# Fitting a minibinder to 14 kDa phosphohistidine phosphatase

The target is the vertebrate 14 kDa phosphohistidine phosphatase, an enzyme that removes phosphate from histidine residues. The site considered here combines a short stretch of helix with loops rich in tyrosine.

Target sequence: MAVADLALIPDVDIDSDGVFKYVLIRVHSAPRSGAPAAESKEIVRGYKWAEYHADIYDKVSGDMQKQGCDCECLGGGRISHQSQDKKIHVYGYSMAYGPAQHAISTEKIKAKYPDYEVTWANDGY

Starting binder, a helical miniprotein of 75 residues: VSAATRARLRNDVPELYRVLARKNRAEQEAILRMVMRMVPPDELRVVVQFLEERLRAKRDYALLALFQRVVRDHQ

Predicted starting complex, target first:
Amino acid sequence: MAVADLALIPDVDIDSDGVFKYVLIRVHSAPRSGAPAAESKEIVRGYKWAEYHADIYDKVSGDMQKQGCDCECLGGGRISHQSQDKKIHVYGYSMAYGPAQHAISTEKIKAKYPDYEVTWANDGY
Amino acid sequence: VSAATRARLRNDVPELYRVLARKNRAEQEAILRMVMRMVPPDELRVVVQFLEERLRAKRDYALLALFQRVVRDHQ
């Protein structure tokens, strides 16, 4: 089995503008079961088209499997992205997957949007 | 709980059921106990109401019985 290059997978892919659901996903460069330890990283994905957190996770994990990666959902919440004000707020939880560690999500978002005010809270739904 | 929050919670209960429906009994119980712990108390009453309604509508009486036990144990 080939080891996938995690560097080719964007750390953050989120829609601009609006309030939408997001998930934090751990991506493993090889299937976890029975294999030697593989590299992994966390990625942030959030989209307006998603009615449910599971819709995002199913789509993204499916795409990762096609590239030889295995995934686990580390929870979710919502993102408020206000590009006019250069503000992103990460908050809440997924009904299905529980709360993401928003601090992790926020640090990755700051790296992509270094001129933004990026904040997080556990509260809100 | 505001009307807006109640509506968002109601909208997401079908997702919770969809996830539960794919799991075995032990996994279902674990997820339900996580929900009881993670959801703030004022929102939890709403989630319990809508999940029970959904389970009755789906005629999933085994999962309903499991959920009712989990709710009782949480008190």
């Amino acid at each position: 089995m080939a080891v996938a290059d995690l560097a080719l997978i964007p750390d953050v892919d989120i829609d601009s503008d609006g309030v939408f659901k997001y998930v934090l996903i751990r991506v493993h460069s090889a299937p976890r079961s029975g294999a030697p330890a593989a590299e992994s990283k966390e990625i942030v994905r959030g989209y307006k088209w998603a009615e449910y957190h599971a819709d995002i996770y199913d789509k993204v994990s499916g795409d990762m499997q096609k590239q030889g990666c295995d995934c686990e959902c580390l929870g979710g919440g919502r993102i408020s992205h206000q590009s006019q004000d250069k503000k992103i707020h990460v908050y809440g939880y997924s009904m299905a997957y529980g709360p993401a560690q928003h601090a992790i999500s926020t640090e990755k978002i700051k790296a992509k949007y270094p001129d933004y005010e990026v904040t997080w809270a556990n509260d809100g739904y | 709980v505001s009307a807006a929050t109640r509506a968002r919670l109601r909208n997401d209960v079908p997702e919770l059921y969809r996830v539960l429906a794919r799991k075995n009994r032990a996994e279902q119980e674990a997820i339900l106990r996580m929900v009881m712990r993670m959801v703030p108390p004022d929102e939890l009453r709403v989630v319990v109401q809508f999940l029970e309604e959904r389970l009755r509508a789906k005629r999933d009486y085994a999962l309903l019985a499991l959920f009712q036990r989990v709710v009782r144990d949480h008190q």

At the outset, the binder's first helix runs past the target's terminal Tyr125, over Met95 and along the stretch from Tyr52 to Asp55. Its second and third helices, with the loop between them, meet the target around Tyr93 and Met95.

All structures and outcomes here are computed predictions and may not reflect real binding. Each variant is built from the best design so far, called the reference, and replaces it only if predicted to bind better.

## The first helix and the contacts around target Tyr93

Isoleucine in place of both Glu15 and Glu43 of the binder is expected to weaken binding greatly. In the reference, Glu15 hydrogen-bonds to the backbone of target His53 and Ala54, and Glu43 to target Tyr93. Isoleucine can make none of these bonds, and the variant cannot be placed reliably on the target. Either mutation could be responsible.

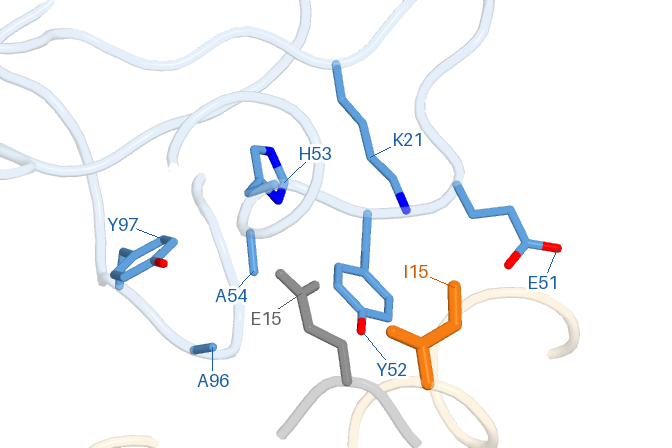
Isoleucine in place of Glu15 near target Tyr52, His53 and Ala54, with the old side chain gray, the new one orange and target residues blue. Here and below, any dashes link polar atoms that lie close in one sampled model; only those that persist from model to model count as bonds in the text.

Relative to the reference, arginine in place of Asn11 makes the predicted interaction much weaker. The backbone hydrogen bond to target Tyr52 survives, but binder Leu9 leaves target Tyr125 and Arg8 loses its hydrogen bond there, while contacts form with target Asp58 and Tyr97. This mixed exchange does not explain so large a loss.

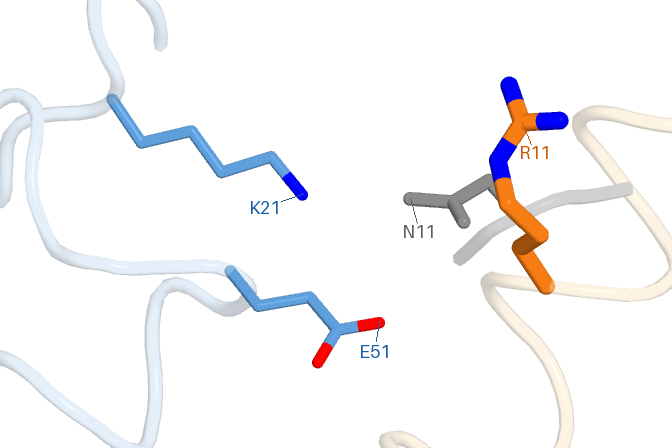
Arginine in place of Asn11, with target Lys21 and Glu51.

Putting valine in place of Asp12 and alanine in place of Val39 loosens the reference's modelled grip. Valine still rests on target Met95 but gives up aspartate's salt bridges to target Lys21 and Arg78 and its hydrogen bond to Tyr125. The smaller Ala39 hardly reaches target Tyr93. Both losses may contribute.

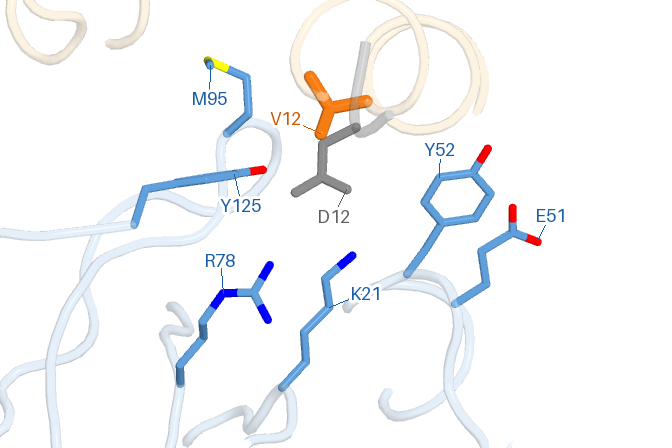
Valine in place of Asp12, with target Lys21, Arg78, Met95 and Tyr125.

The variant with aspartate in place of Glu15 and threonine in place of Pro40 is compared with the reference, and its predicted binding is worse. Aspartate keeps the hydrogen bonds to the target backbone but, being shorter, no longer packs against target His53, Ala54 and Ala96. Threonine also loses proline's contact with target Tyr93, so the cost cannot be assigned to one mutation.

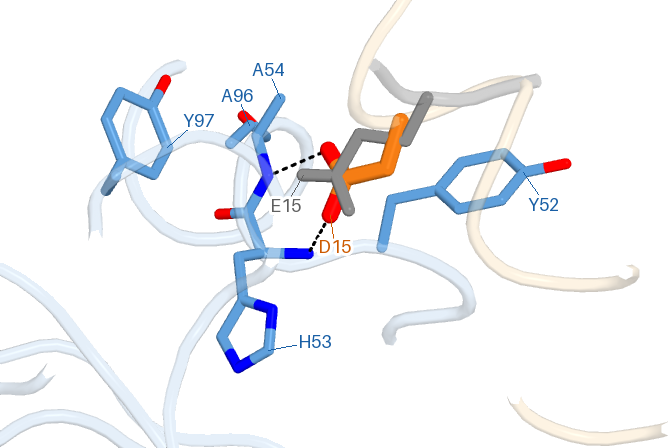
Aspartate in place of Glu15, with target Tyr52, His53, Ala54 and Ala96.

With proline in place of Glu15, the computed hold on the target is far looser than the reference's. No dependable bound arrangement emerges. Proline removes the hydrogen-bonding carboxylate and may also distort the helix.

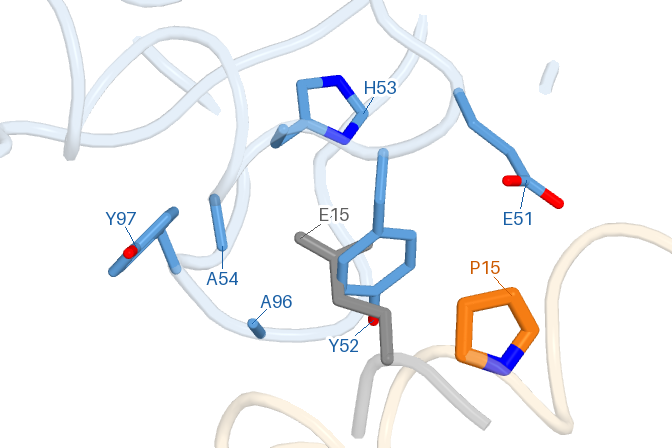
Proline in place of Glu15, with target Tyr52, His53 and Ala54.

The variant with methionine in place of Arg8 and serine in place of Asp12 behaves in the model as a weaker binder. Methionine removes a positive charge near target Arg78 and lies against target Met95 and Tyr125. Serine keeps a hydrogen bond to that tyrosine but cannot form salt bridges, and binder Val39 and Glu43 let go of target Tyr93. The losses apparently outweigh any relief from repulsion.

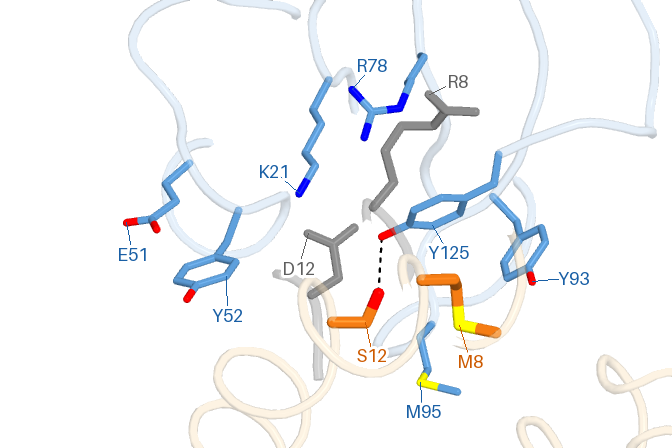
Methionine in place of Arg8 and serine in place of Asp12, with target Lys21, Arg78, Met95 and Tyr125.

## Along the target from Glu51 to Asp58

Lysine in place of Arg22 is expected to leave binding about as it is. The arginine only grazes target Asp58, and lysine finds no lasting partner, so there seems little to lose. The reference keeps Arg22.

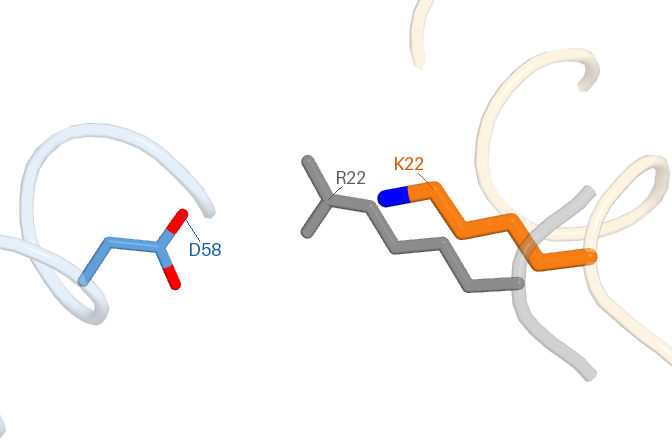
Lysine in place of Arg22, with target Asp58.

Lysine in place of Asn11, together with alanine in place of Val71, makes the predicted interaction much weaker. The binder's placement becomes uncertain. Asn11 borders target Tyr52, whereas Val71, in the fourth helix, has no stable target contact. Shrinking it might disturb the binder's own fold, but the two effects are not separated.

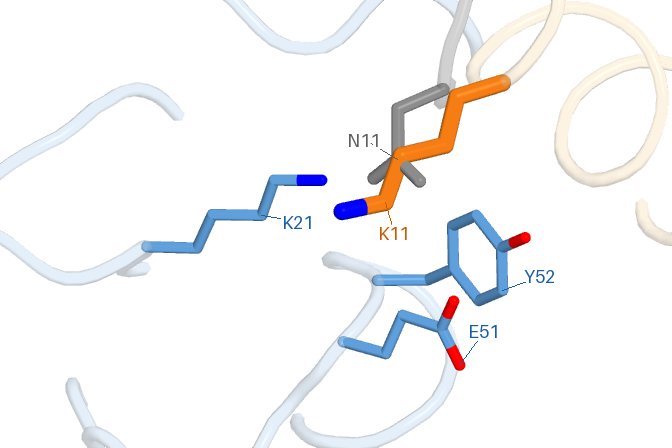
Lysine in place of Asn11, with target Lys21, Glu51 and Tyr52.

Introducing tyrosine in place of Pro14 improves the reference's modelled grip. Both side chains merely brush target Tyr52, so direct contact does not explain the gain. Elsewhere, binder Val19 and Met34 settle against target Tyr97, while some contacts with target Tyr125 fade. Removing proline may let the first helix sit more comfortably. This variant becomes the reference.

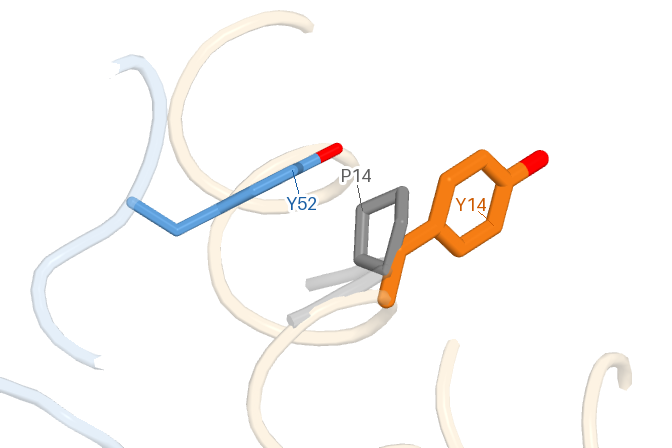
Tyrosine in place of Pro14, with target Tyr52.

The variant with glutamine in place of Asn11 is set against this new reference, and its predicted binding is worse. Here Asn11 hydrogen-bonds to target Glu51 and leans on target Tyr52. Glutamine keeps only the packing, perhaps because its extra carbon carries the amide out of position.

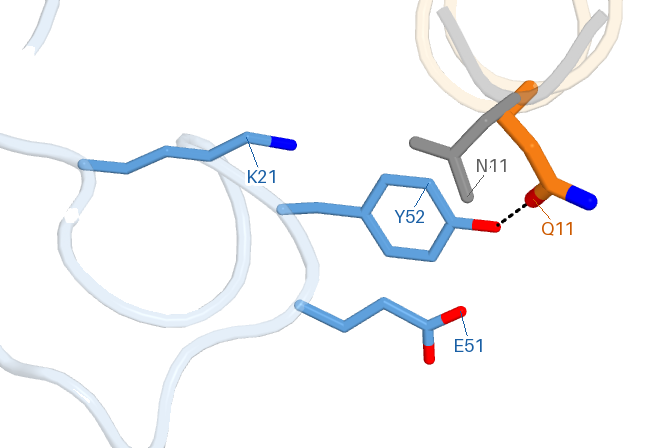
Glutamine in place of Asn11, with target Lys21, Glu51 and Tyr52.

## The target's Met95 loop and nearby Tyr125

With arginine in place of Val35, the computed hold is far looser. Valine, in the second helix, sits against target Met95. Arginine keeps that contact and adds hydrogen bonds to the backbone of target Met95 and Ala96, but binder Met34 and Met38 lose packing on the same loop. The new bonds seem not to repay the disturbance to these neighbors.

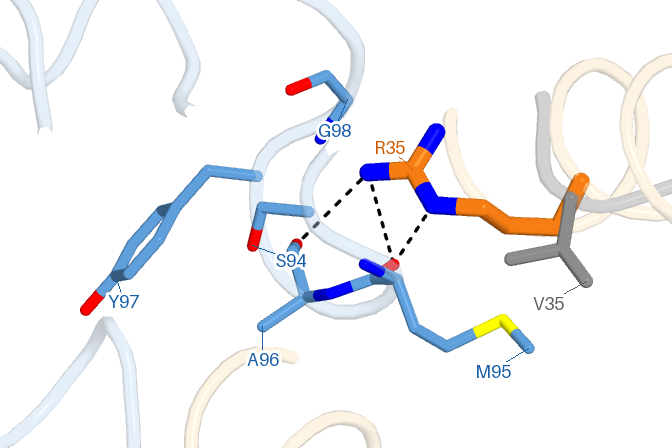
Arginine in place of Val35, with the target loop from Ser94 to Gly98.

The variant with valine in place of Arg8 is modelled as a much poorer binder. Arginine's long side chain lies against target Tyr125, while valine only skims target Arg78. Binder Arg18 also loses its salt bridge to target Asp55. Valine's short reach and modest liking for helices may both count.

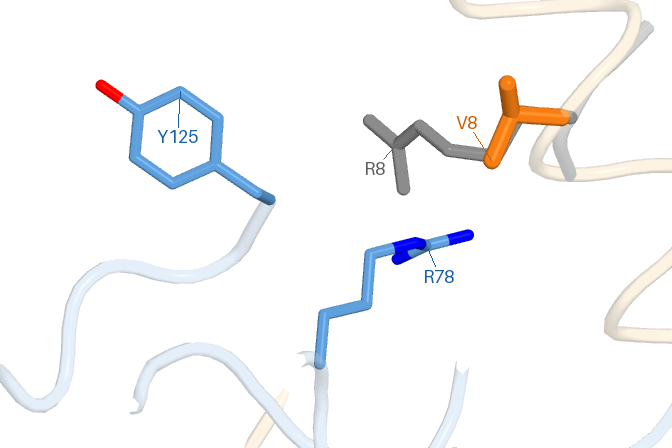
Valine in place of Arg8, with target Arg78 and Tyr125.

Methionine in place of Glu15, with tyrosine in place of Val39, is expected to weaken binding sharply. The model offers no trustworthy complex. Val39 has only glancing contacts to lose, whereas methionine cannot reproduce glutamate's hydrogen bonds to target His53 and Ala54. Position 15 is therefore the likelier cause, though it is not isolated.

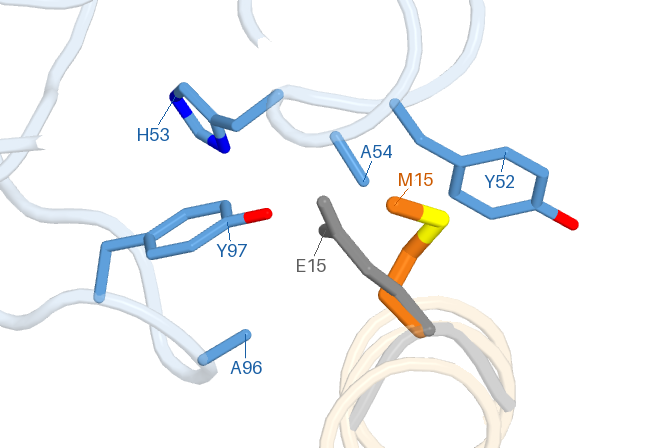
Methionine in place of Glu15, laid onto the earlier design's pose, with target Tyr52, His53 and Ala54.

Relative to the reference, aspartate in place of Leu16 makes the predicted interaction far weaker. Leucine covers target Met95 and Ala96, and the variant finds no convincing position on the target. Burying a charge against this nonpolar patch is probably costly.

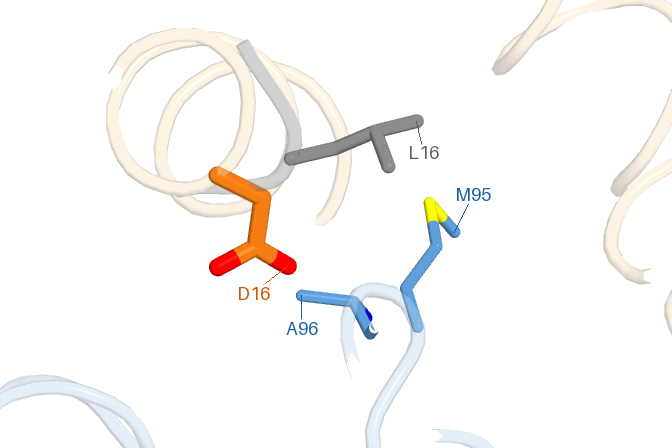
Aspartate in place of Leu16, laid onto the earlier design's pose, with target Met95 and Ala96.

Putting arginine in place of Met34 tightens the modelled grip. Like methionine, arginine lies along target Tyr97 and Gly98, and it adds a hydrogen bond to the backbone of target Ala96. The benefit plausibly comes from gaining a polar contact with no sacrifice of packing. Arg34 joins Tyr14 in the reference.

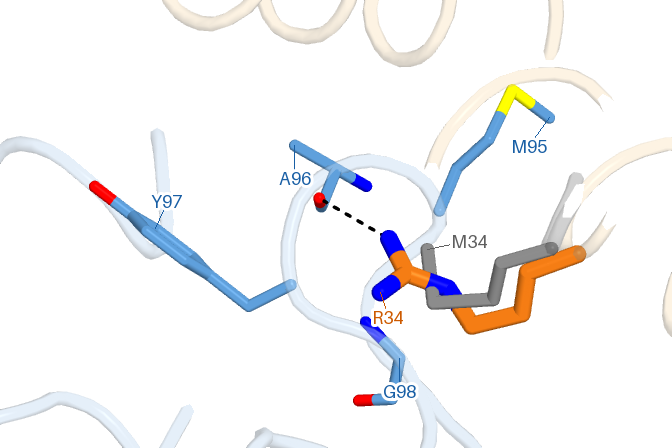
Arginine in place of Met34, with target Met95, Ala96, Tyr97 and Gly98.

The variant with lysine in place of Asp12 is weighed against the reference, and its predicted binding is about equivalent. By now Asp12 has no salt bridges and simply rests on target Met95, which may be why reversing its charge is tolerated. Lysine adds hydrogen bonds to the backbone of target Tyr93 and Tyr125, but binder Arg18 loses a salt bridge to target Asp58. Asp12 stays.

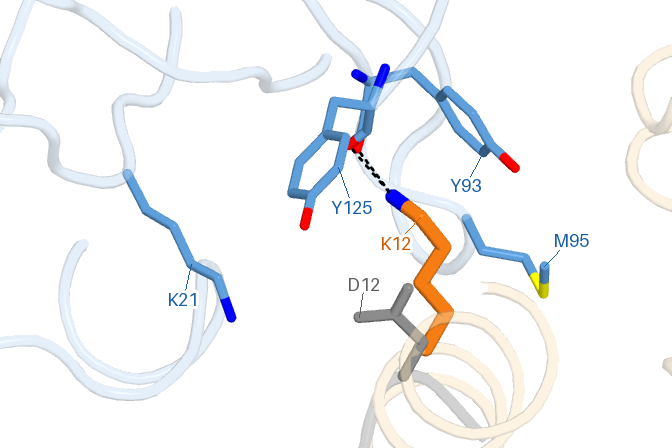
Lysine in place of Asp12, with target Lys21, Tyr93, Met95 and Tyr125.

With tryptophan in place of both Arg8 and Val35, the computed hold is looser. Trp8 meets target Arg78 and Tyr125, Trp35 meets target Met95, and binder Asp12 regains its salt bridges. However, binder Glu15 loses packing on target His53 and Ala54, and Leu16 leaves target Met95. The added bulk may shift the middle of the first helix.

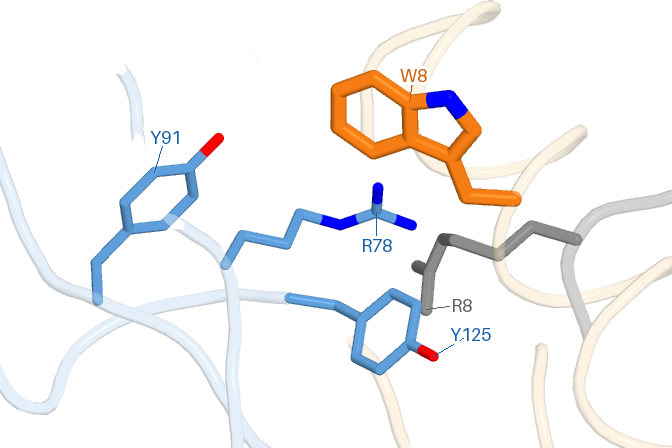
Tryptophan in place of Arg8, with target Arg78, Tyr91 and Tyr125.

The variant with methionine in place of Leu16 and isoleucine in place of Arg34 behaves in the model as a severely compromised binder. Its position on the target is unresolved. Isoleucine cannot make arginine's hydrogen bond to target Ala96, and methionine may fit target Met95 less well than leucine, but their shares are unknown.

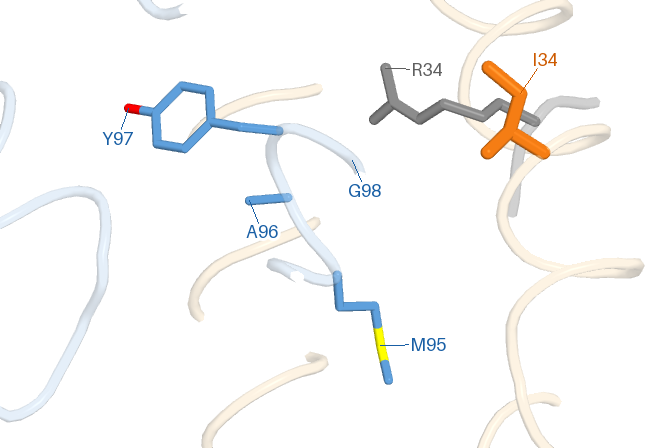
Isoleucine in place of Arg34, with the target loop from Met95 to Gly98.

Arginine in place of Asn11, with tyrosine in place of Val39, is expected to improve binding. From the binder's loop, tyrosine packs against target Tyr93 and Met95, which valine scarcely reaches. Arg11 has little target contact, while binder Arg8 gains a hydrogen bond to target Tyr93. The aromatic packing is an appealing explanation, but neither mutation is tested alone on this reference. Both are kept, although each appears earlier in a variant predicted to be far worse.

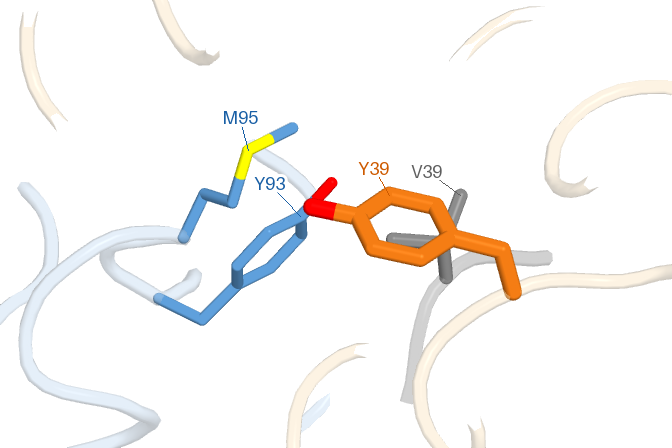
Tyrosine in place of Val39, with target Tyr93 and Met95.

## The interface as a whole

The best design carries Arg11, Tyr14, Arg34 and Tyr39. Its interface is modelled with confidence, and it is predicted to bind far better than the starting binder.

Final sequence: VSAATRARLRRDVYELYRVLARKNRAEQEAILRRVMRMYPPDELRVVVQFLEERLRAKRDYALLALFQRVVRDHQ

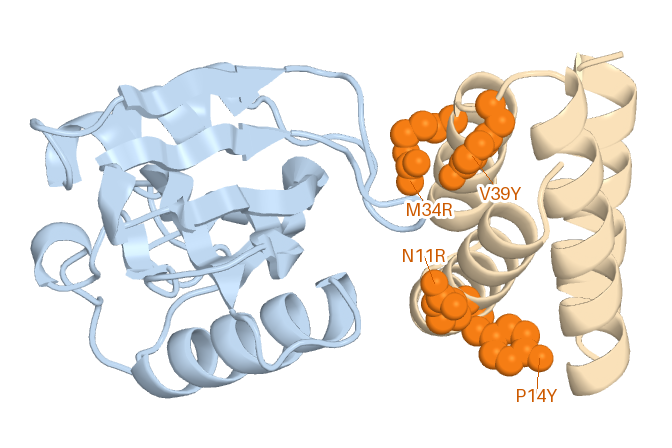
The final complex, with the target pale blue, the binder pale orange and the side chains that differ from the start as orange spheres.

The predictions favor a binder that surrounds target Met95 with nonpolar side chains, here Val13, Leu16, Val35 and Val47, with the aromatic Tyr39 also reaching target Tyr93. They favor glutamate at position 15, long enough to pack while hydrogen-bonding to the backbone of target His53 and Ala54. Arginine suits position 34, where it bonds to the backbone of the target loop, and position 8, where it reaches target Tyr125 and Tyr93. In the final model, binder Arg18 pairs with target Asp55 and Asp58, and Arg22 with the latter. Tyrosine is preferred to proline at position 14.

The predictions argue against replacing Glu15, putting a charge at position 16 or a large side chain at 35, and cutting Arg8 back to a short residue. Choices at positions 11 and 12 appear to depend on the rest of the design. Throughout, a new contact is most promising when it leaves the packing of Glu15 and Leu16, and most of the cover over the target's Met95 loop, intact.